Interviewer: What is the target, and where does the binder sit?

Designer: The target is Regulator of rDNA transcription protein 13, from Saccharomyces cerevisiae. The binder, a nanobody, covers a patch of strands and loops where aromatic and aliphatic side chains mix with polar and charged ones.

Interviewer: The target sequence is: MKCLYILSGHTDRIYSTIYDHERKRCISASMDTTIRIWDLENIRNNGECSYATNSASPCAKILGAMYTLRGHRALVGLLGLSDKFLVSASVDGSIRCWDANTYFLKHFFDHTQLNTITALHVSDEVLVSGSEGLLNIYDLNSGLLVRSDTLSGADNVWNVSFKDNTLVAAVERDKRNLLEILDFS

The starting nanobody is: QLQLQESGPGLVKPSETLSLTCTVSGGPLPGTITFYGWIRQPPGKGLEWIGHIDDSGSTLYNPSLENRVTISVDTSKNQFSLKLSSVTAADTAVYYCARLELNPELNTLPEYRGQGTLVTVSS

Modelled complex:
């Protein structure tokens, strides 16, 4: 096993990463409140390249970030990626939707000013965001809220997945962990 | 199983330091990254995020409060704390402690929140 690249730029702990397989880009979120992107298909698109000098990874190239996405003011807890959109959700209930290719900000959503976003599902059409007691569904092309649902009685929303007008939510209800299936047709 | 309990004085004088402790019982699941945080709700207003600290001691504070706020963790006592200095009546709120467990593989961020404790800033 050989280390090829060291992706530098973050100034604090990195806790979420996505590999964009189609574009061969690495995407990461950090405690420093930034999202950073590195291009692994065309290395010259990144910031300053150098070589590691420590003994742990001799001759590995050090790549600076291609892009740094700013704007979140609280911990970015969740990332989602589709072919069209990169979505980042912060613990303050804010969500930013970025173009997956250019990384320009396309939409800003406020899921709720009250609660941490605990679950996120992103497709080329739809964003589903979940928190304690609230589910929101947004149309990512228009940027409009399409549906809100309280999931009445759910204590927590652990995960969501949406396809073909069917939503599956992993919830905690009355100290039990359940999969709830919702039809939106 | 996992329980969070806020403790500390319910009344603080203006210009003094508000100090709260959260005691956590129960542990995280393997493979998660744990964050500890504080949230408050002033009377008649929405929730306001105060800050978080992770299990390595890295902090992130709300910029509007960052010059007055300190969050710390004592892993030997399963506790974390909030200190908010130079308080005014505007700091009167219900204060909640919280524990977040980021699972990067599942892309989920479960949150566990305490019952909250009212802190009144008054002479």
């Amino acid at each position: 096993m050989k280390c090829l690249y060291i992706l530098s730029g973050h100034t604090d702990r990195i806790y979420s990463t996505i590999y964009d397989h189609e574009r061969k880009r690495c995407i990461s979120a950090s405690m420093d409140t930034t999202i950073r992107i590195w291009d692994l298909e065309n290395i010259r698109n990144n910031g300053e390249c150098s070589y590691a000098t420590n003994s742990a990874s001799p001759c590995a190239k050090i790549l600076g970030a291609m892009y740094t996405l700013r704007g979140h003011r609280a911990l970015v807890g969740l990332l989602g990626l589709s072919d069209k959109f990169l979505v980042s959700a912060s613990v303050d209930g804010s969500i930013r939707c970025w173009d997956a290719n250019t990384y320009f900000l396309k939409h800003f959503f406020d899921h709720t000013q009250l609660n941490t976003i605990t679950a996120l599902h992103v497709s080329d059409e739809v964003l589903v965001s979940g928190s304690e007691g609230l589910l929101n569904i947004y149309d990512l092309n228009s940027g409009l809220l399409v549906r809100s649902d309280t999931l009445s009685g759910a204590d927590n929303v652990w995960n969501v997945s949406f396809k073909d007008n069917t939503l599956v939510a992993a919830v905690e209800r009355d100290k039990r962990n359940l999969l709830e299936i919702l039809d939106f047709s | 199983q996992l329980q969070l309990q806020e403790s500390g004085p319910g009344l603080v004088k203006p210009s003094e330091t508000l100090s709260l402790t959260c005691t956590v019982s129960g542990g995280p699941l393997p493979g998660t990254i744990t964050f500890y945080g504080w949230i408050r709700q002033p009377p008649g207003k929405g929730l306001e995020w105060i800050g978080h600290i992770d299990d390595s001691g890295s902090t992130l504070y709300n910029p509007s409060l960052e010059n007055r706020v300190t969050i710390s963790v004592d892993t030997s006592k399963n506790q974390f704390s909030l200190k908010l200095s130079s308080v005014t009546a505007a700091d009167t709120a219900v204060y909640y402690c919280a524990r977040l467990e980021l699972n990067p593989e599942l892309n989920t961020l479960p949150e566990y929140r305490g019952q909250g404790t009212l802190v009144t800033v008054s002479s």

How do they meet?

Designer: All structures and binding effects here come from computation, not measurement. Numbering is sequential along each chain, with no antibody scheme. The binder's CDR1 rests on target Y15, M31 and L75, CDR2 forms salt bridges with target R13, and CDR3 reaches target Y15, L78, L79, T116 and W158.

Interviewer: The starting design is the running best, then. What does E111->H do in CDR3?

Designer: Computed binding stays about level. The glutamate hydrogen-bonds to target T116, whereas histidine packs against it. Binder R113 gains a salt bridge with target E132, while binder S58 loses its hydrogen bond to target D12, so the changes may cancel. The swap is not kept.

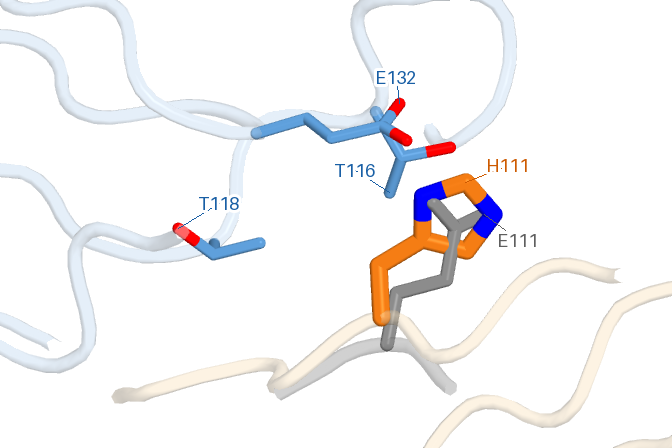
E111->H beside target T116, T118 and E132, with the old side chain gray, the new one orange and target residues blue. Each close-up shows one of several predicted models, with close polar atoms joined by dashes; the text follows the consensus of the predictions, so the two can differ.

Interviewer: And P110->W, next door?

Designer: It is expected to make little difference, and is dropped. Proline and tryptophan both lie against target W158, so the larger ring finds no new partner. The salt bridge to target E132 appears again, but contacts with target L114 and V91 are among those lost.

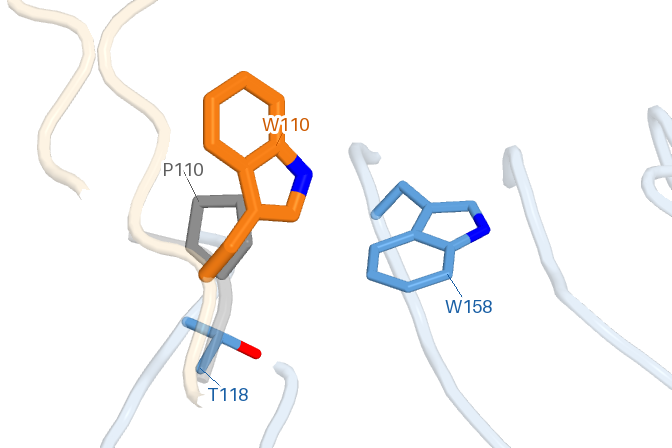
P110->W with target T118 and W158.

Interviewer: What about N107->W, also in CDR3?

Designer: That is predicted to weaken binding greatly. Asparagine hydrogen-bonds to the backbone of target L79, in a strand. With tryptophan, the nanobody cannot be placed reliably. Probably the bulky ring cannot reproduce that close polar fit, and N107 stays.

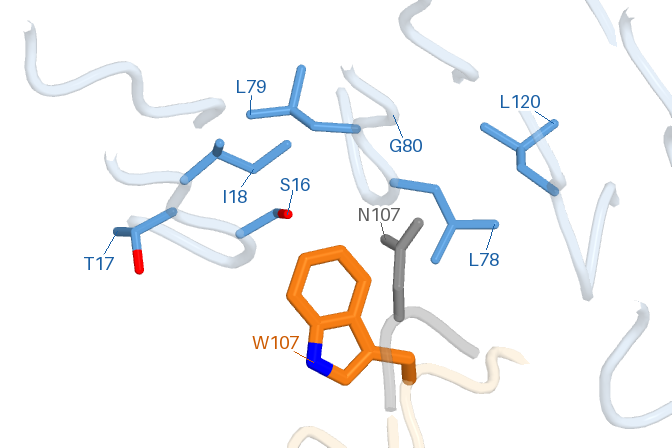
N107->W with target S16, L78, L79 and neighboring residues.

Interviewer: How does T59->A fare in CDR2?

Designer: Predicted binding is essentially unchanged. Threonine only grazes target D12 and M31, and alanine still grazes M31, suggesting that this side chain contributes little. The running best stands.

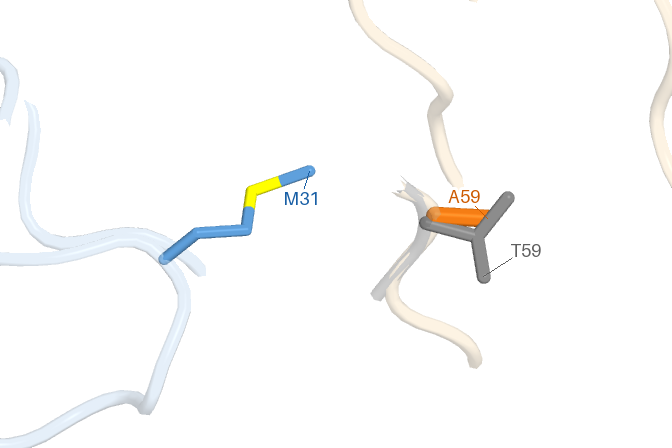
T59->A beside target M31.

Interviewer: Back in CDR3, what happens with P104->V?

Designer: Computed binding goes down sharply, so proline stays. It only brushes target Y15, yet the valine design has no dependable bound arrangement. So light a contact does not explain the loss; proline may help shape the loop.

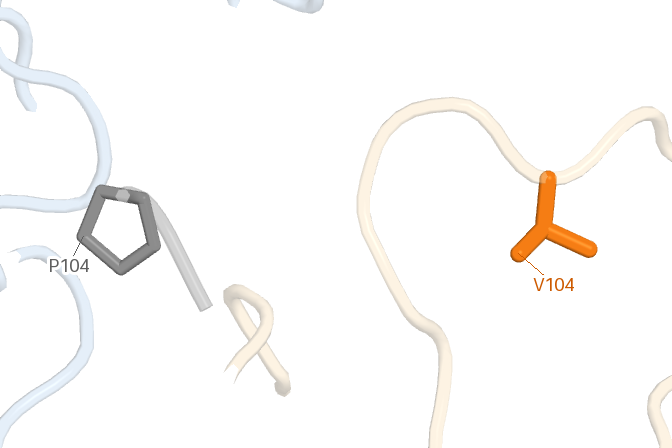
P104->V, with the old binder laid onto the new pose and no target residue near enough to draw.

Interviewer: And L102->M in that loop?

Designer: This design is less likely to bind, by the model, and is discarded. Leucine presses against the ring of target Y15, while methionine leaves the pose uncertain. Both are hydrophobic, so leucine's branched shape may be what matters.

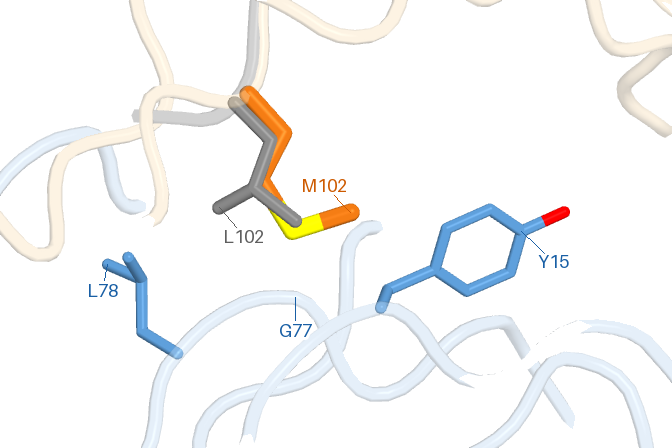
L102->M with target Y15, G77 and L78.

Interviewer: What comes of S56->Q/L109->N/P110->W, spanning CDR2 and CDR3?

Designer: The combination is expected to hurt badly, and is rejected. Beforehand, S56 skims target R13, P110 meets target W158, and L109 lies against target L78 and T116, with a backbone hydrogen bond to T118. Afterward, no trustworthy pose emerges. P110->W alone is tolerated, and making the leucine polar is a plausible cause, but this trial does not isolate it.

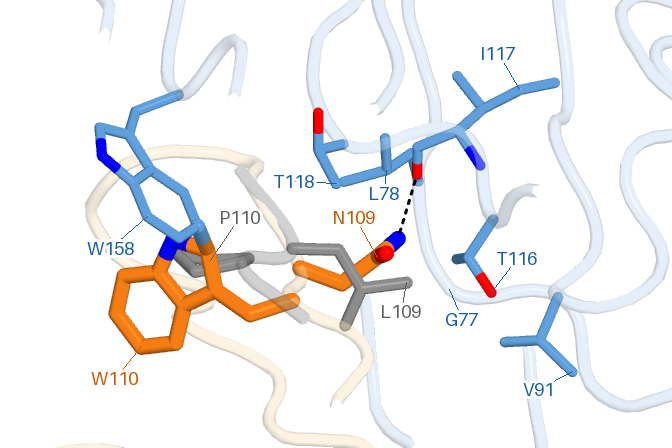
L109->N/P110->W with target residues including L78, T116, T118 and W158.

Interviewer: What does S58->F do in CDR2?

Designer: It leaves computed binding about where it is. Serine's hydrogen bond to target D12 gives way to phenylalanine packing against target R13, apparently an even trade. The starting design remains the running best.

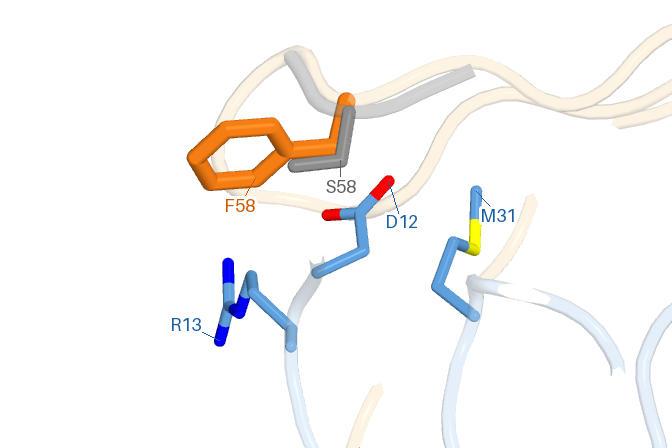
S58->F with target D12, R13 and M31.

Interviewer: How about S56->R/P110->R/E111->H?

Designer: Together they are predicted to strengthen binding, and all three enter the running best. In CDR2, R56 packs against target R13, which serine hardly reaches, although this brings like charges close. In CDR3, R110 keeps the contact with target W158, and H111 trades a hydrogen bond to target T116 for packing. Binder R113 gains the salt bridge to target E132, while binder L109 loses its backbone hydrogen bond.

Arginine often sits well on aromatic rings, and removing a glutamate may ease the approach to E132. But E111->H alone gives that bridge without a predicted gain, so no single swap earns the credit.

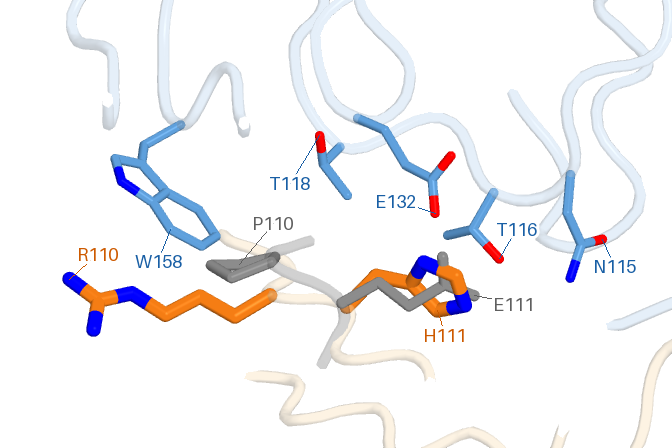
P110->R/E111->H with target N115, T116, T118, E132 and W158.

Interviewer: On that background, what does L60->N do in CDR2?

Designer: It is predicted to diminish binding, so leucine stays. Leucine covers target T33 and A74. Asparagine keeps A74, packs against target M31 and hydrogen-bonds to its backbone, but loses T33. Binder F35 also loses M31, and binder S58 its bond to target D12. The new hydrogen bond seems a poor substitute for nonpolar coverage.

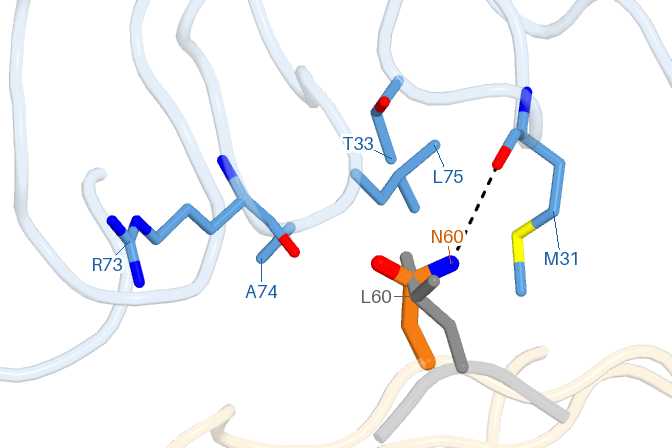
L60->N with target M31, T33, R73, A74 and L75.

Interviewer: And I33->V/T59->M/P104->Y, one swap in each CDR?

Designer: Computed binding goes down slightly, and none is kept. Valine meets target Y15 as isoleucine does, while positions 59 and 104 still only graze target M31 and Y15, respectively. The contacts do not explain the dip. In this combination, losing P104 costs far less than before, so proline is apparently not indispensable.

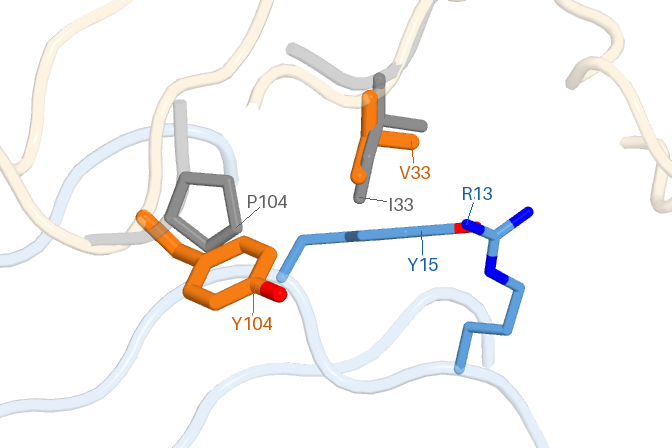
I33->V/P104->Y with target R13 and Y15.

Interviewer: What about E101->F in CDR3?

Designer: That swap is predicted to boost binding, and joins the running best. Neither side chain touches the target steadily, but binder Y112 regains a contact with target W158 seen in the starting design. The effect is probably indirect, perhaps through loop shape or the removal of a negative charge.

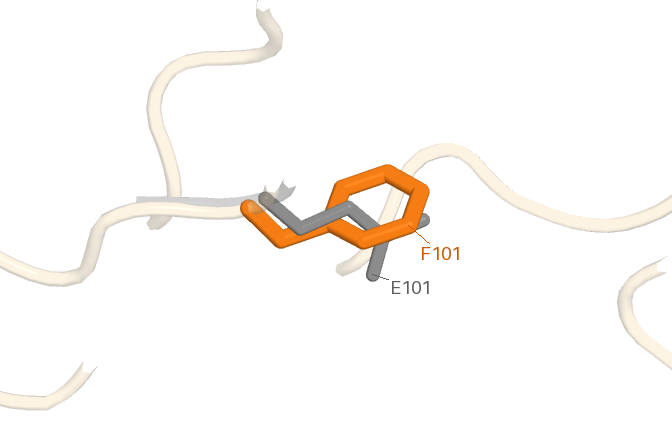
E101->F, with no target residue near enough to draw.

Interviewer: And L106->A, further along the loop?

Designer: It is expected neither to help nor to hurt much, and is not carried forward. Neither residue has a lasting target contact. Binder N107 gains a hydrogen bond to target S16 and binder L47 meets target L114, while binder L60 loses target M31 and L75.

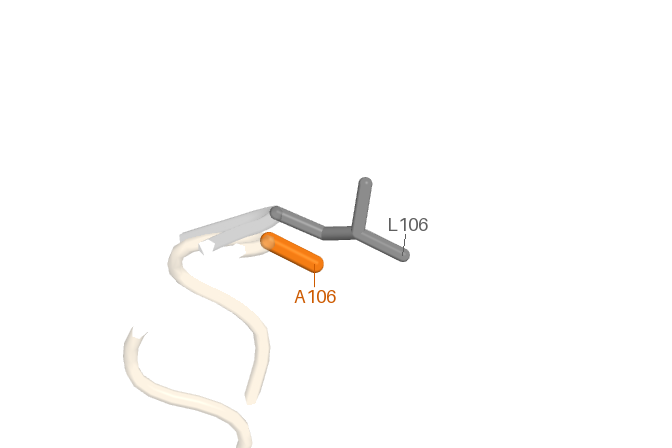
L106->A, with no target residue close enough to show.

Interviewer: What happens with H111->S in CDR3?

Designer: Computed binding goes up, making this the running best. Serine packs against target T116, as histidine does. Elsewhere, binder H52 gains a hydrogen bond to the backbone of target L75, while binder L60 loses its contact there. A small, uncharged residue may let the interface settle better, though the local contacts do not establish that.

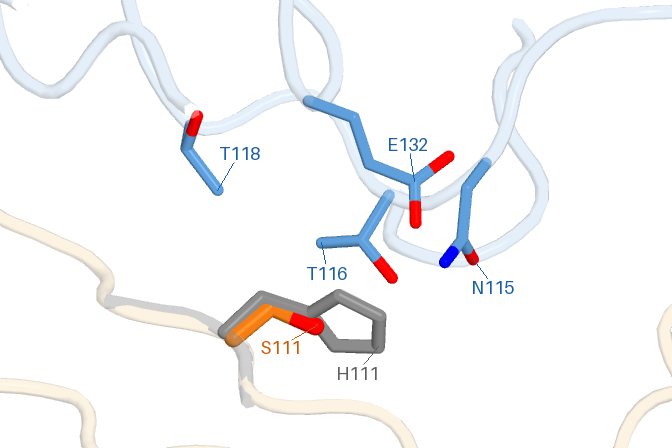
H111->S with target N115, T116, T118 and E132.

Interviewer: Which design is best overall?

Designer: The one carrying S56->R/E101->F/P110->R/E111->S. By the model, it is far more likely to bind than the start, though confidence in its interface is moderate.

Its sequence is: QLQLQESGPGLVKPSETLSLTCTVSGGPLPGTITFYGWIRQPPGKGLEWIGHIDDRGSTLYNPSLENRVTISVDTSKNQFSLKLSSVTAADTAVYYCARLFLNPELNTLRSYRGQGTLVTVSS

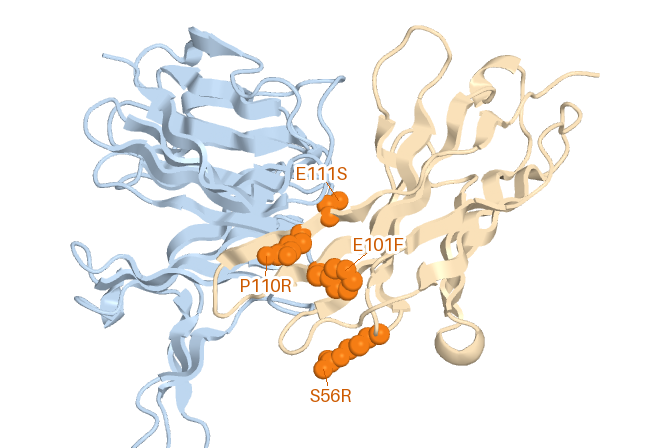
The whole final complex, with the target pale blue, the binder pale orange and side chains that differ from the start as orange spheres.

Interviewer: What does this target want from a binder?

Designer: The predictions favor hydrophobic coverage: binder I33, F35 and L102 on target Y15, binder L60 on target M31, T33 and A74, and binder L109 on target L78 and T116. Polar links accompany it, from binder N107 to the target L79 backbone, binder D55 to target R13, and binder R113 to target E132. Some of these, including F35, D55 and R113, are supported by contacts alone.

In the binder, the predictions also favor phenylalanine at 101, small neutral serine at 111, and arginines at 56 and 110, supported only in combination. They argue against tryptophan at 107, methionine at 102, valine at 104, and polar asparagine in place of leucine at 60 or, less certainly, 109.